Reading a nanobody interface on an antibiotic biosynthesis monooxygenase

The target is an antibiotic biosynthesis monooxygenase from Bacillales, or possibly one domain of it. Its sequence is: MESIVITAILKPKENMADQLLTELNKVLEASRAEAGCLNYVLHQSIEDDTFVLHETWKDKGALESHVASQHYQEYRANTADLVARREVFKLKTV

The site joins a largely helical stretch, from Lys60 to Asp81, with strand residues Ile6 and Arg86 to Lys90. The binder is a nanobody, numbered sequentially along its chain, and it starts as: QVQLVESGGGLVQAGDSLRLSCAASGRTDDVLVSGWFRQALGKEREFVAVIIWSTGDAYYTDSVKGRFTISRDNAKNTVYLQMNSLKPEDTAVYYCAREQFVSSPSGRVEELEFYWGQGTQVTVSS

Modelled complex:
């Protein structure tokens, strides 16, 4: 049962950074409350409006429960039109 | 890379049933979840149901619990929404969603991709 590390990089569309931040804050609060969430941290670039999420999930089941949660699903639906570029990486610790 | 095609929508009477289908094509391996959203005229798109692909465990928004059932067929890469006891409040465009890991073109990094269907109209008259 190995932890799963996620890094998500989200570049908002022009003029959408404040709206995207609002949605990210909602999902961040709910995600940190999940029993399987070991870490969930949001950063914004100092140089532009790019956002970065660092997440650690207890195991595959925890990640699956997170992705199946209502707060995650609503977050993806509400941000679909706010994001110009989304890169999400499933990582292991080396 | 993945295309989602919804079907099964239509016009029905209150109390009727409908079954929606969503077939995935393209690079369909390593799926995590699939689900359904809906959007009524003038309202925000809302979560309806989701299924964890590996386990079959399903989750629903409160307003559809006991009436809607999500299921999947692994062999067909298809997710279904059985909608029973339909109400006028269920009138909406229903959208299929799917989330899966997909290898980058280089093959060195897996990426988590979210895919969205075109929608199918469900109309429930009183």
């Amino acid at each position: 049962m190995e932890s799963i590390v996620i890094t998500a990089i989200l570049k908002p569309k022009e003029n959408m950074a404040d709206q995207l931040l609002t949605e990210l804050n909602k999902v961040l609060e709910a995600s940190r409350a999940e029993a399987g969430c070991l870490n969930y941290v949001l950063h914004q670039s100092i140089e532009d409006d790019t956002f970065v999420l660092h997440e650690t999930w207890k195991d595959k089941g925890a990640l699956e429960s997170h992705v199946a949660s209502q707060h995650y699903q609503e977050y993806r639906a509400n941000t679909a039109d706010l994001v110009a570029r989304r890169e999400v990486f499933k990582l292991k610790t080396v | 890379q993945v295309q989602l095609v919804e079907s099964g929508g239509g016009l029905v009477q209150a109390g009727d049933s409908l079954r929606l289908s969503c077939a995935a094509s393209g690079r369909t391996d390593d799926v995590l979840v699939s689900g359904w959203f809906r959007q009524a005229l003038g309202k925000e798109r809302e979560f309806v149901a989701v299924i964890i692909w590996s386990t079959g465990d399903a989750y629903y928004t409160d307003s559809v619990k006991g009436r809607f059932t999500i299921s999947r067929d692994n062999a067909k890469n298809t997710v279904y929404l059985q909608m029973n006891s339909l109400k006028p409040e269920d009138t909406a465009v229903y959208y299929c969603a799917r989330e899966q890991f997909v290898s980058s073109p280089s093959g060195r990094v897996e990426e988590l991709e979210f895919y969205w269907g075109q929608g199918t109209q469900v109309t429930v008259s009183s």

All structures and binding effects here are computed, not measured. The starting design is the current lead until a step improves on it.

We begin in the binder's CDR1, where Val33 rests against the target's Val67 and Ala68. Is Val33Leu a gain, a loss or neutral for binding?

Prediction: A loss. Leu33 cannot be placed with confidence, so we can only suspect that the longer side chain fits poorly.

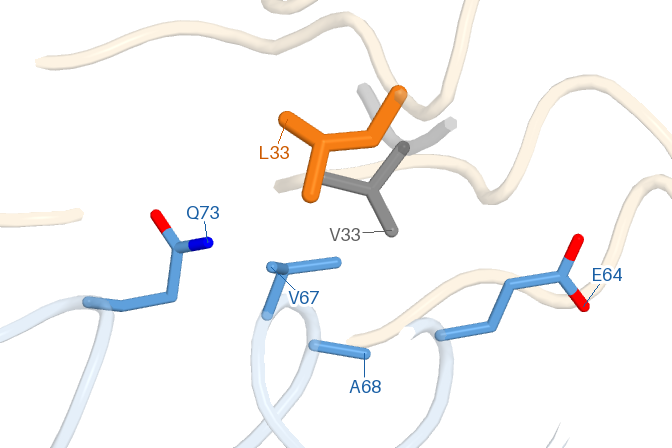
Val33Leu beside target Glu64, Val67, Ala68 and Gln73, with the old side chain gray, the new one orange and target residues blue. Only one of the repeated predictions is pictured each time, with dashes for its possible hydrogen bonds; some don't hold up in repeat predictions, and the text doesn't count them.

In CDR2, Ile52 lies against the target's Glu64 and Ala68. Does Ile52Arg bind more tightly or more loosely?

Prediction: Far more tightly, and it becomes the current lead. Arg52 forms a salt bridge with Glu64 and hydrogen bonds to Ser65 and the Gly61 backbone. A long, charged hydrogen-bond donor probably suits this polar patch better than a hydrocarbon. The binder's Asp30 also gains a salt bridge to Lys60, though its Glu99 loses one to Arg76.

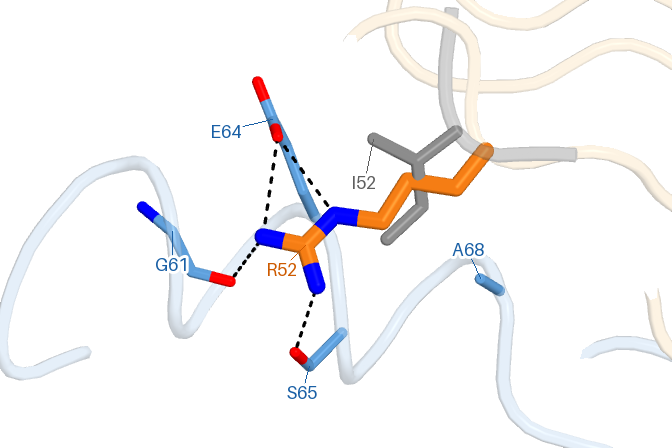
Ile52Arg with target Gly61, Glu64, Ser65 and Ala68.

Assume Asp30Asn/Arg52Lys is introduced, replacing the binder's partners for Lys60 and for the Glu64 patch. Is binding expected to drop?

Prediction: Yes, sharply. Asn30 has no steady partner. Lys52 keeps the Ser65 bond but, despite its charge, lacks the Glu64 salt bridge and the Gly61 bond. Either mutation could contribute.

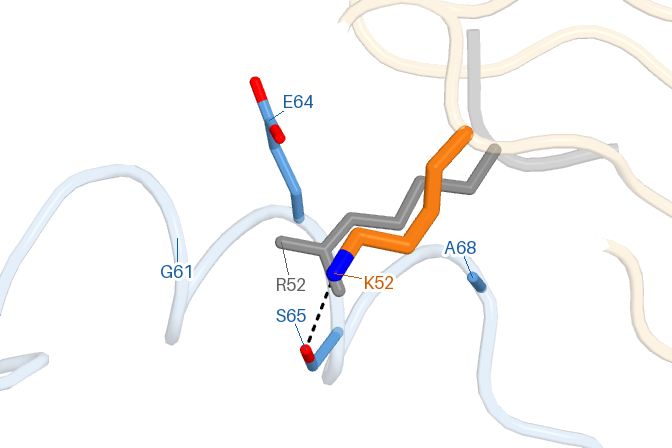
Arg52Lys with target Gly61, Glu64, Ser65 and Ala68.

Tyr59, in CDR2, leans on the target's Ala68. Could Tyr59Thr weaken the interaction?

Prediction: Unlikely; it should strengthen it, and we carry it forward. Thr59 only grazes Ala68 and Gln70, so the contacts do not explain the gain.

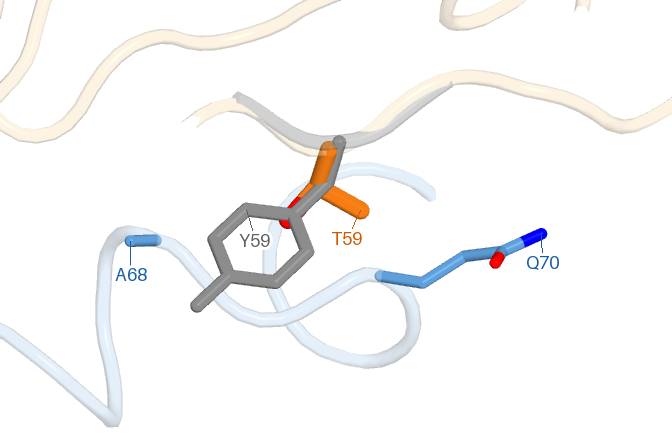
Tyr59Thr with target Ala68 and Gln70.

Return to the binder's Arg52, which engages Gly61, Glu64 and Ser65. Would you label Arg52Ser a gain, a loss or neutral?

Prediction: A large loss. Ser52 makes just a hydrogen bond to Glu64, and the binder's Leu32 and Phe37 lose helix contacts. Serine presumably lacks the reach and charged, branching tip that let arginine span this patch.

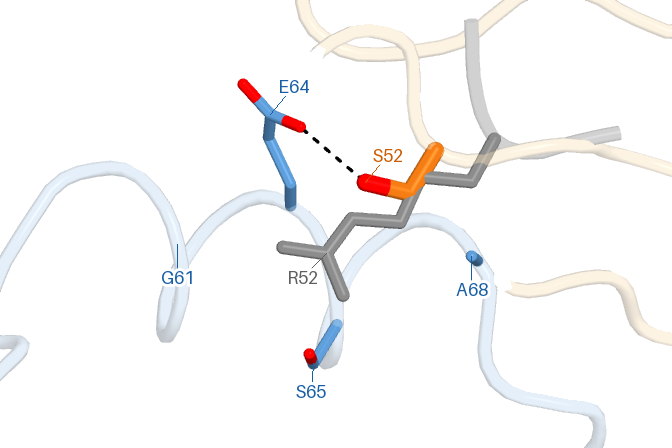
Arg52Ser with target Gly61, Glu64, Ser65 and Ala68.

Nearby in CDR2, Ser54 also hydrogen-bonds to the target's Glu64. Is Ser54Asn a tighter or a looser binder than the current lead?

Prediction: Looser. Asn54 keeps that bond, so the contacts leave the loss unexplained. A smaller polar group may simply fit better.

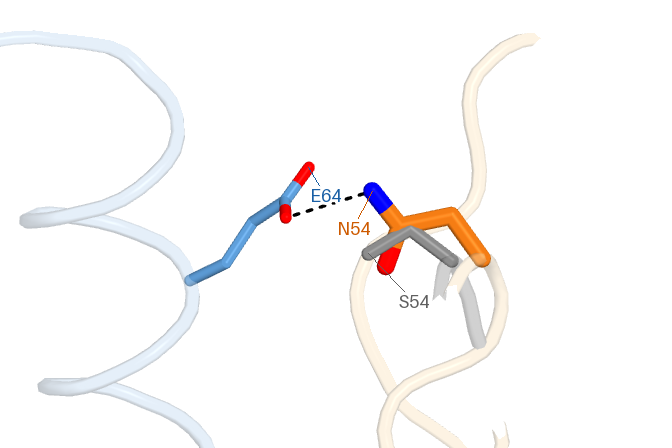
Ser54Asn with target Glu64.

In CDR3, Phe101 touches the target's Leu63 and Lys90, while Glu111 lies against Phe89. If we introduce Phe101Ile/Glu111Arg, does binding drop?

Prediction: No, it rises, and this becomes the current lead. Ile101 retains the Lys90 contact, Arg111 stays on Phe89 and adds a salt bridge to Glu87, and the binder's Leu112 now reaches Ile6. Removing a negative charge near Glu87 may help, but neither mutation can claim the credit alone.

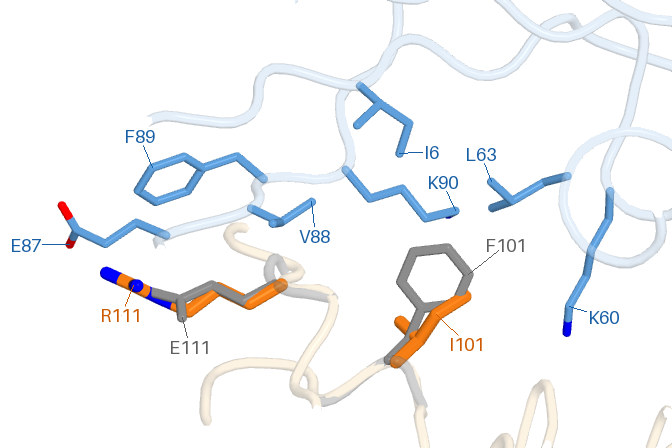
Phe101Ile/Glu111Arg with target Ile6, Lys60, Leu63, Glu87, Val88, Phe89 and Lys90.

The binder's Thr59 now sits against Gln70, while Glu99 in CDR3 hydrogen-bonds to Tyr72 and forms a salt bridge with Arg86. Could Thr59Ile/Glu99Asp weaken the interaction?

Prediction: Yes, greatly. Ile59 touches Ser69 and Gln70. Asp99 contacts Val67 and pairs with Arg76, but gives up Tyr72 and Arg86. The shorter acid may be unable to reach them, though Ile59 could share the blame.

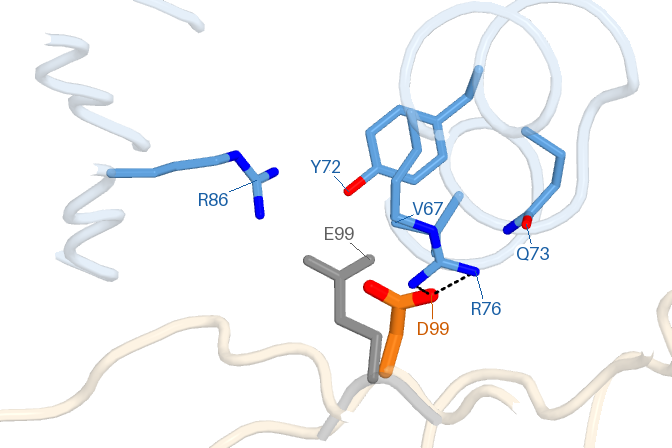
Glu99Asp with target Val67, Tyr72, Gln73, Arg76 and Arg86.

Glu110 in CDR3 holds the target's Lys90 by packing, a salt bridge and a backbone hydrogen bond, while Arg111 engages Glu87 and Phe89. Is Glu110Pro/Arg111Lys a gain, a loss or neutral?

Prediction: A loss. Lys111 preserves both partners, whereas Pro110 keeps only the backbone bond. The missing side-chain grip on Lys90 is a plausible cause, although it is not tested separately.

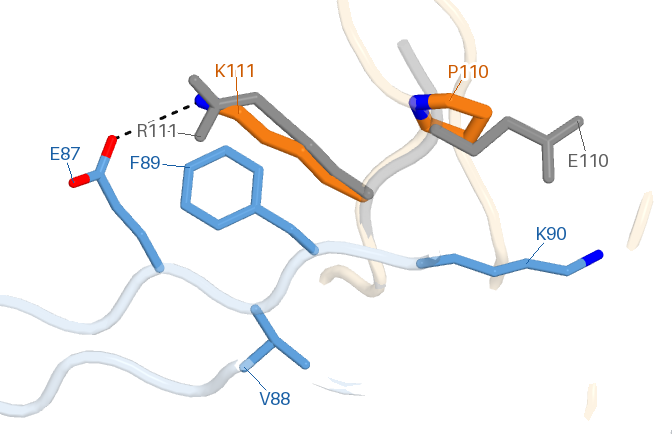
Glu110Pro/Arg111Lys with target Glu87, Val88, Phe89 and Lys90.

Back in CDR1, Leu32 nestles against the target's Val67. Does Leu32Gly bind more tightly or more loosely?

Prediction: Far more loosely. No reliable placement emerges for Gly32. Glycine removes a hydrophobic side chain and frees the backbone, and either effect might unsettle the loop.

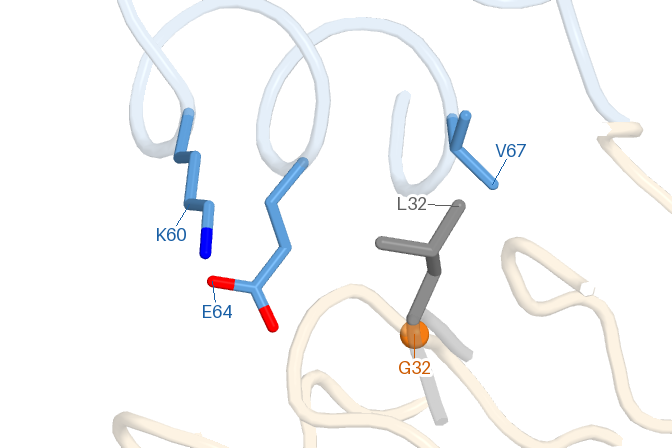
Leu32Gly with target Lys60, Glu64 and Val67.

Phe114, in CDR3, lies along the target's Arg76. Assume Phe114Ile is introduced: does binding fall?

Prediction: No, it stays about level, and the current lead stands. Ile114 touches both Arg76 and Arg86, suggesting that this contact needs no aromatic ring.

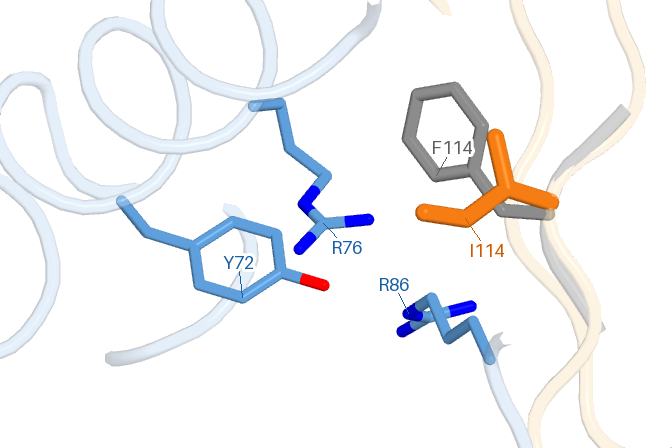
Phe114Ile with target Tyr72, Arg76 and Arg86.

The binder's Asp30 still forms its salt bridge with Lys60. Could Asp30Gly weaken the interaction?

Prediction: Unlikely; binding should stay similar, and we keep Asp30. Gly30 makes no lasting contact, so the bridge seems dispensable. That points to Arg52Lys as the likelier problem in the earlier Asp30Asn/Arg52Lys pair.

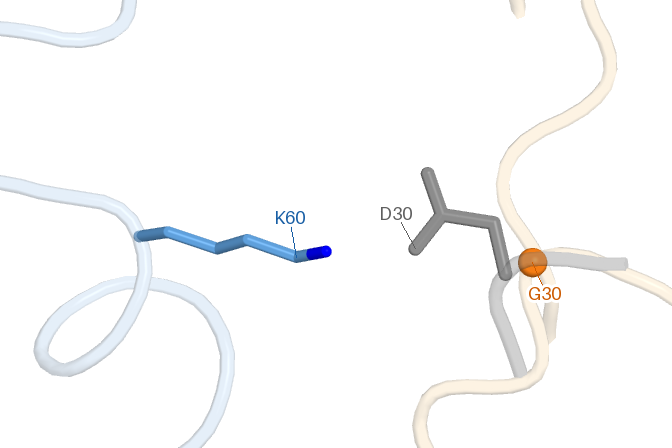
Asp30Gly with target Lys60.

The binder's Arg111 pairs with Glu87 and rests on Phe89. How would you label Arg111Phe: gain, loss or neutral?

Prediction: Neutral, so Arg111 stays. Phe111 keeps the Phe89 contact without the salt bridge. Either ring packing compensates, or the bridge contributes little to the earlier gain from Phe101Ile/Glu111Arg.

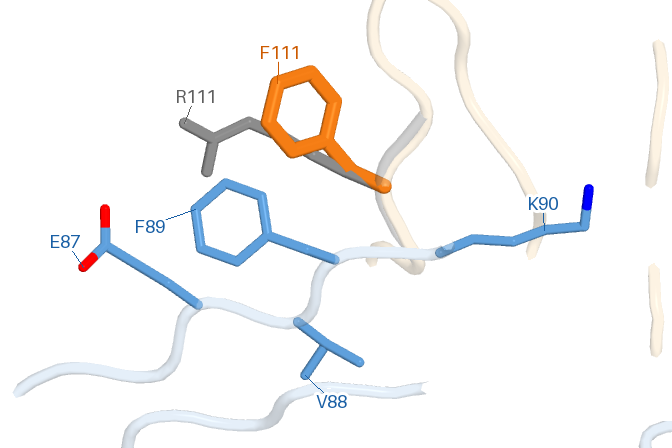
Arg111Phe with target Glu87, Val88, Phe89 and Lys90.

Consider again the binder's Phe114, lying on Arg76. Is Phe114Tyr tighter or looser?

Prediction: Neither; affinity roughly matches the current lead, which we keep. Tyr114 stays on Arg76 and adds a hydrogen bond to Gln73, while the binder's Glu99 switches from Arg86 to Arg76. The new bond may only replace one that water would supply.

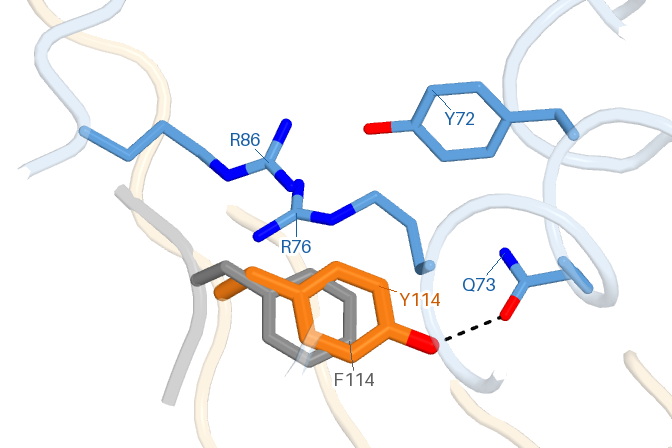
Phe114Tyr with target Tyr72, Gln73, Arg76 and Arg86.

The binder's Ser54 bonds to Glu64, and Leu112 in CDR3 fits among Ile6, Leu63 and Val88, with a backbone hydrogen bond to Val88. With Ser54Leu/Leu112Ala, is binding expected to drop?

Prediction: Yes, steeply. Leu54 finds no steady partner, Ala112 retains only its Val88 contacts, and Arg52 loses its bond to Gly61. Both the missing polar bonds and the underfilled hydrophobic patch could matter, and this step cannot separate them.

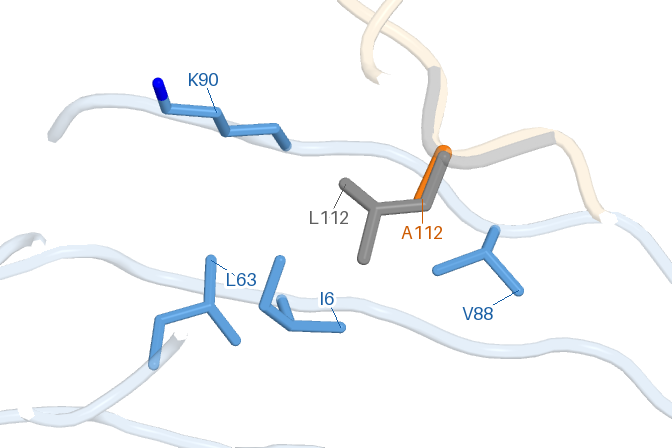
Leu112Ala with target Ile6, Leu63, Val88 and Lys90.

The current lead still has Phe114 against the target's Arg76. Could Phe114Trp weaken the interaction?

Prediction: Unlikely; it should stay similar, and Phe114 remains. Trp114 covers the same arginine without finding another partner, so the position appears tolerant of varied bulky side chains.

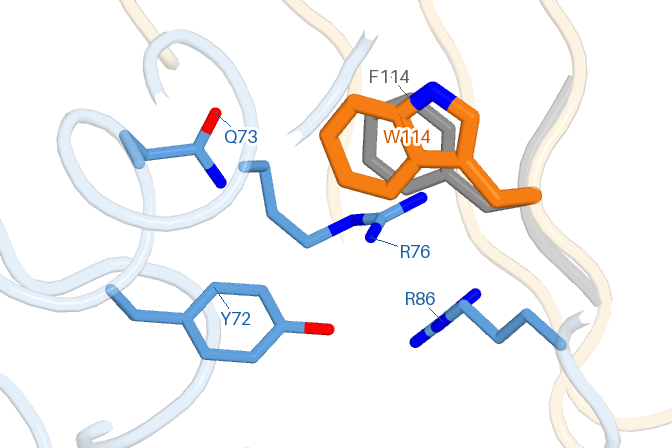
Phe114Trp with target Tyr72, Gln73, Arg76 and Arg86.

The best design overall carries Ile52Arg/Tyr59Thr/Phe101Ile/Glu111Arg. It is predicted to bind far better than the start, with a confidently modelled interface. Its sequence is: QVQLVESGGGLVQAGDSLRLSCAASGRTDDVLVSGWFRQALGKEREFVAVIRWSTGDATYTDSVKGRFTISRDNAKNTVYLQMNSLKPEDTAVYYCAREQIVSSPSGRVERLEFYWGQGTQVTVSS

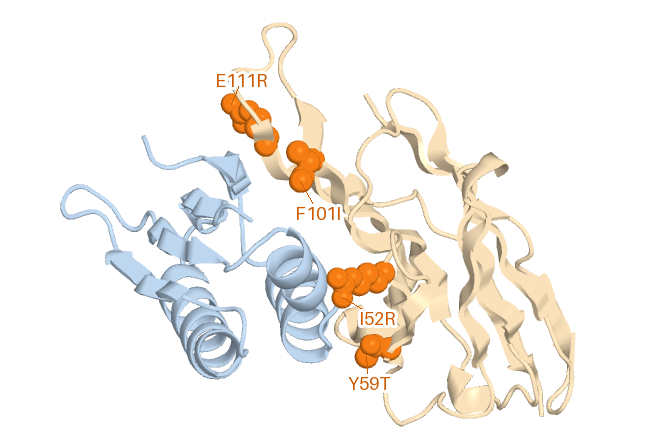
The whole final complex, with the target pale blue, the binder pale orange and side chains that differ from the start as orange spheres.

What does this target want from a binder? On the helical face, the predictions most clearly favor arginine at binder position 52, reaching the target's Glu64 and Gly61 backbone, with a small serine beside it at 54. They favor Leu32 and Val33 against the target's Val67 and Ala68, and threonine over tyrosine at 59.

For CDR3 the evidence comes largely from paired mutations and is less certain. It favors Glu99 toward the target's Tyr72 and Arg86, Ile101 and Glu110 toward Lys90, arginine or phenylalanine at 111 over Phe89, and Leu112 filling the patch formed by Ile6, Leu63 and Val88. Binder position 30 can do without its charge, and 114 accepts isoleucine or any aromatic tried.

The predictions argue against shortening Arg52, enlarging Val33 or Ser54, and stripping Leu32 of its side chain. They also urge caution in trimming Glu99, Glu110 or Leu112, and in assuming that an extra hydrogen bond or salt bridge will tighten binding.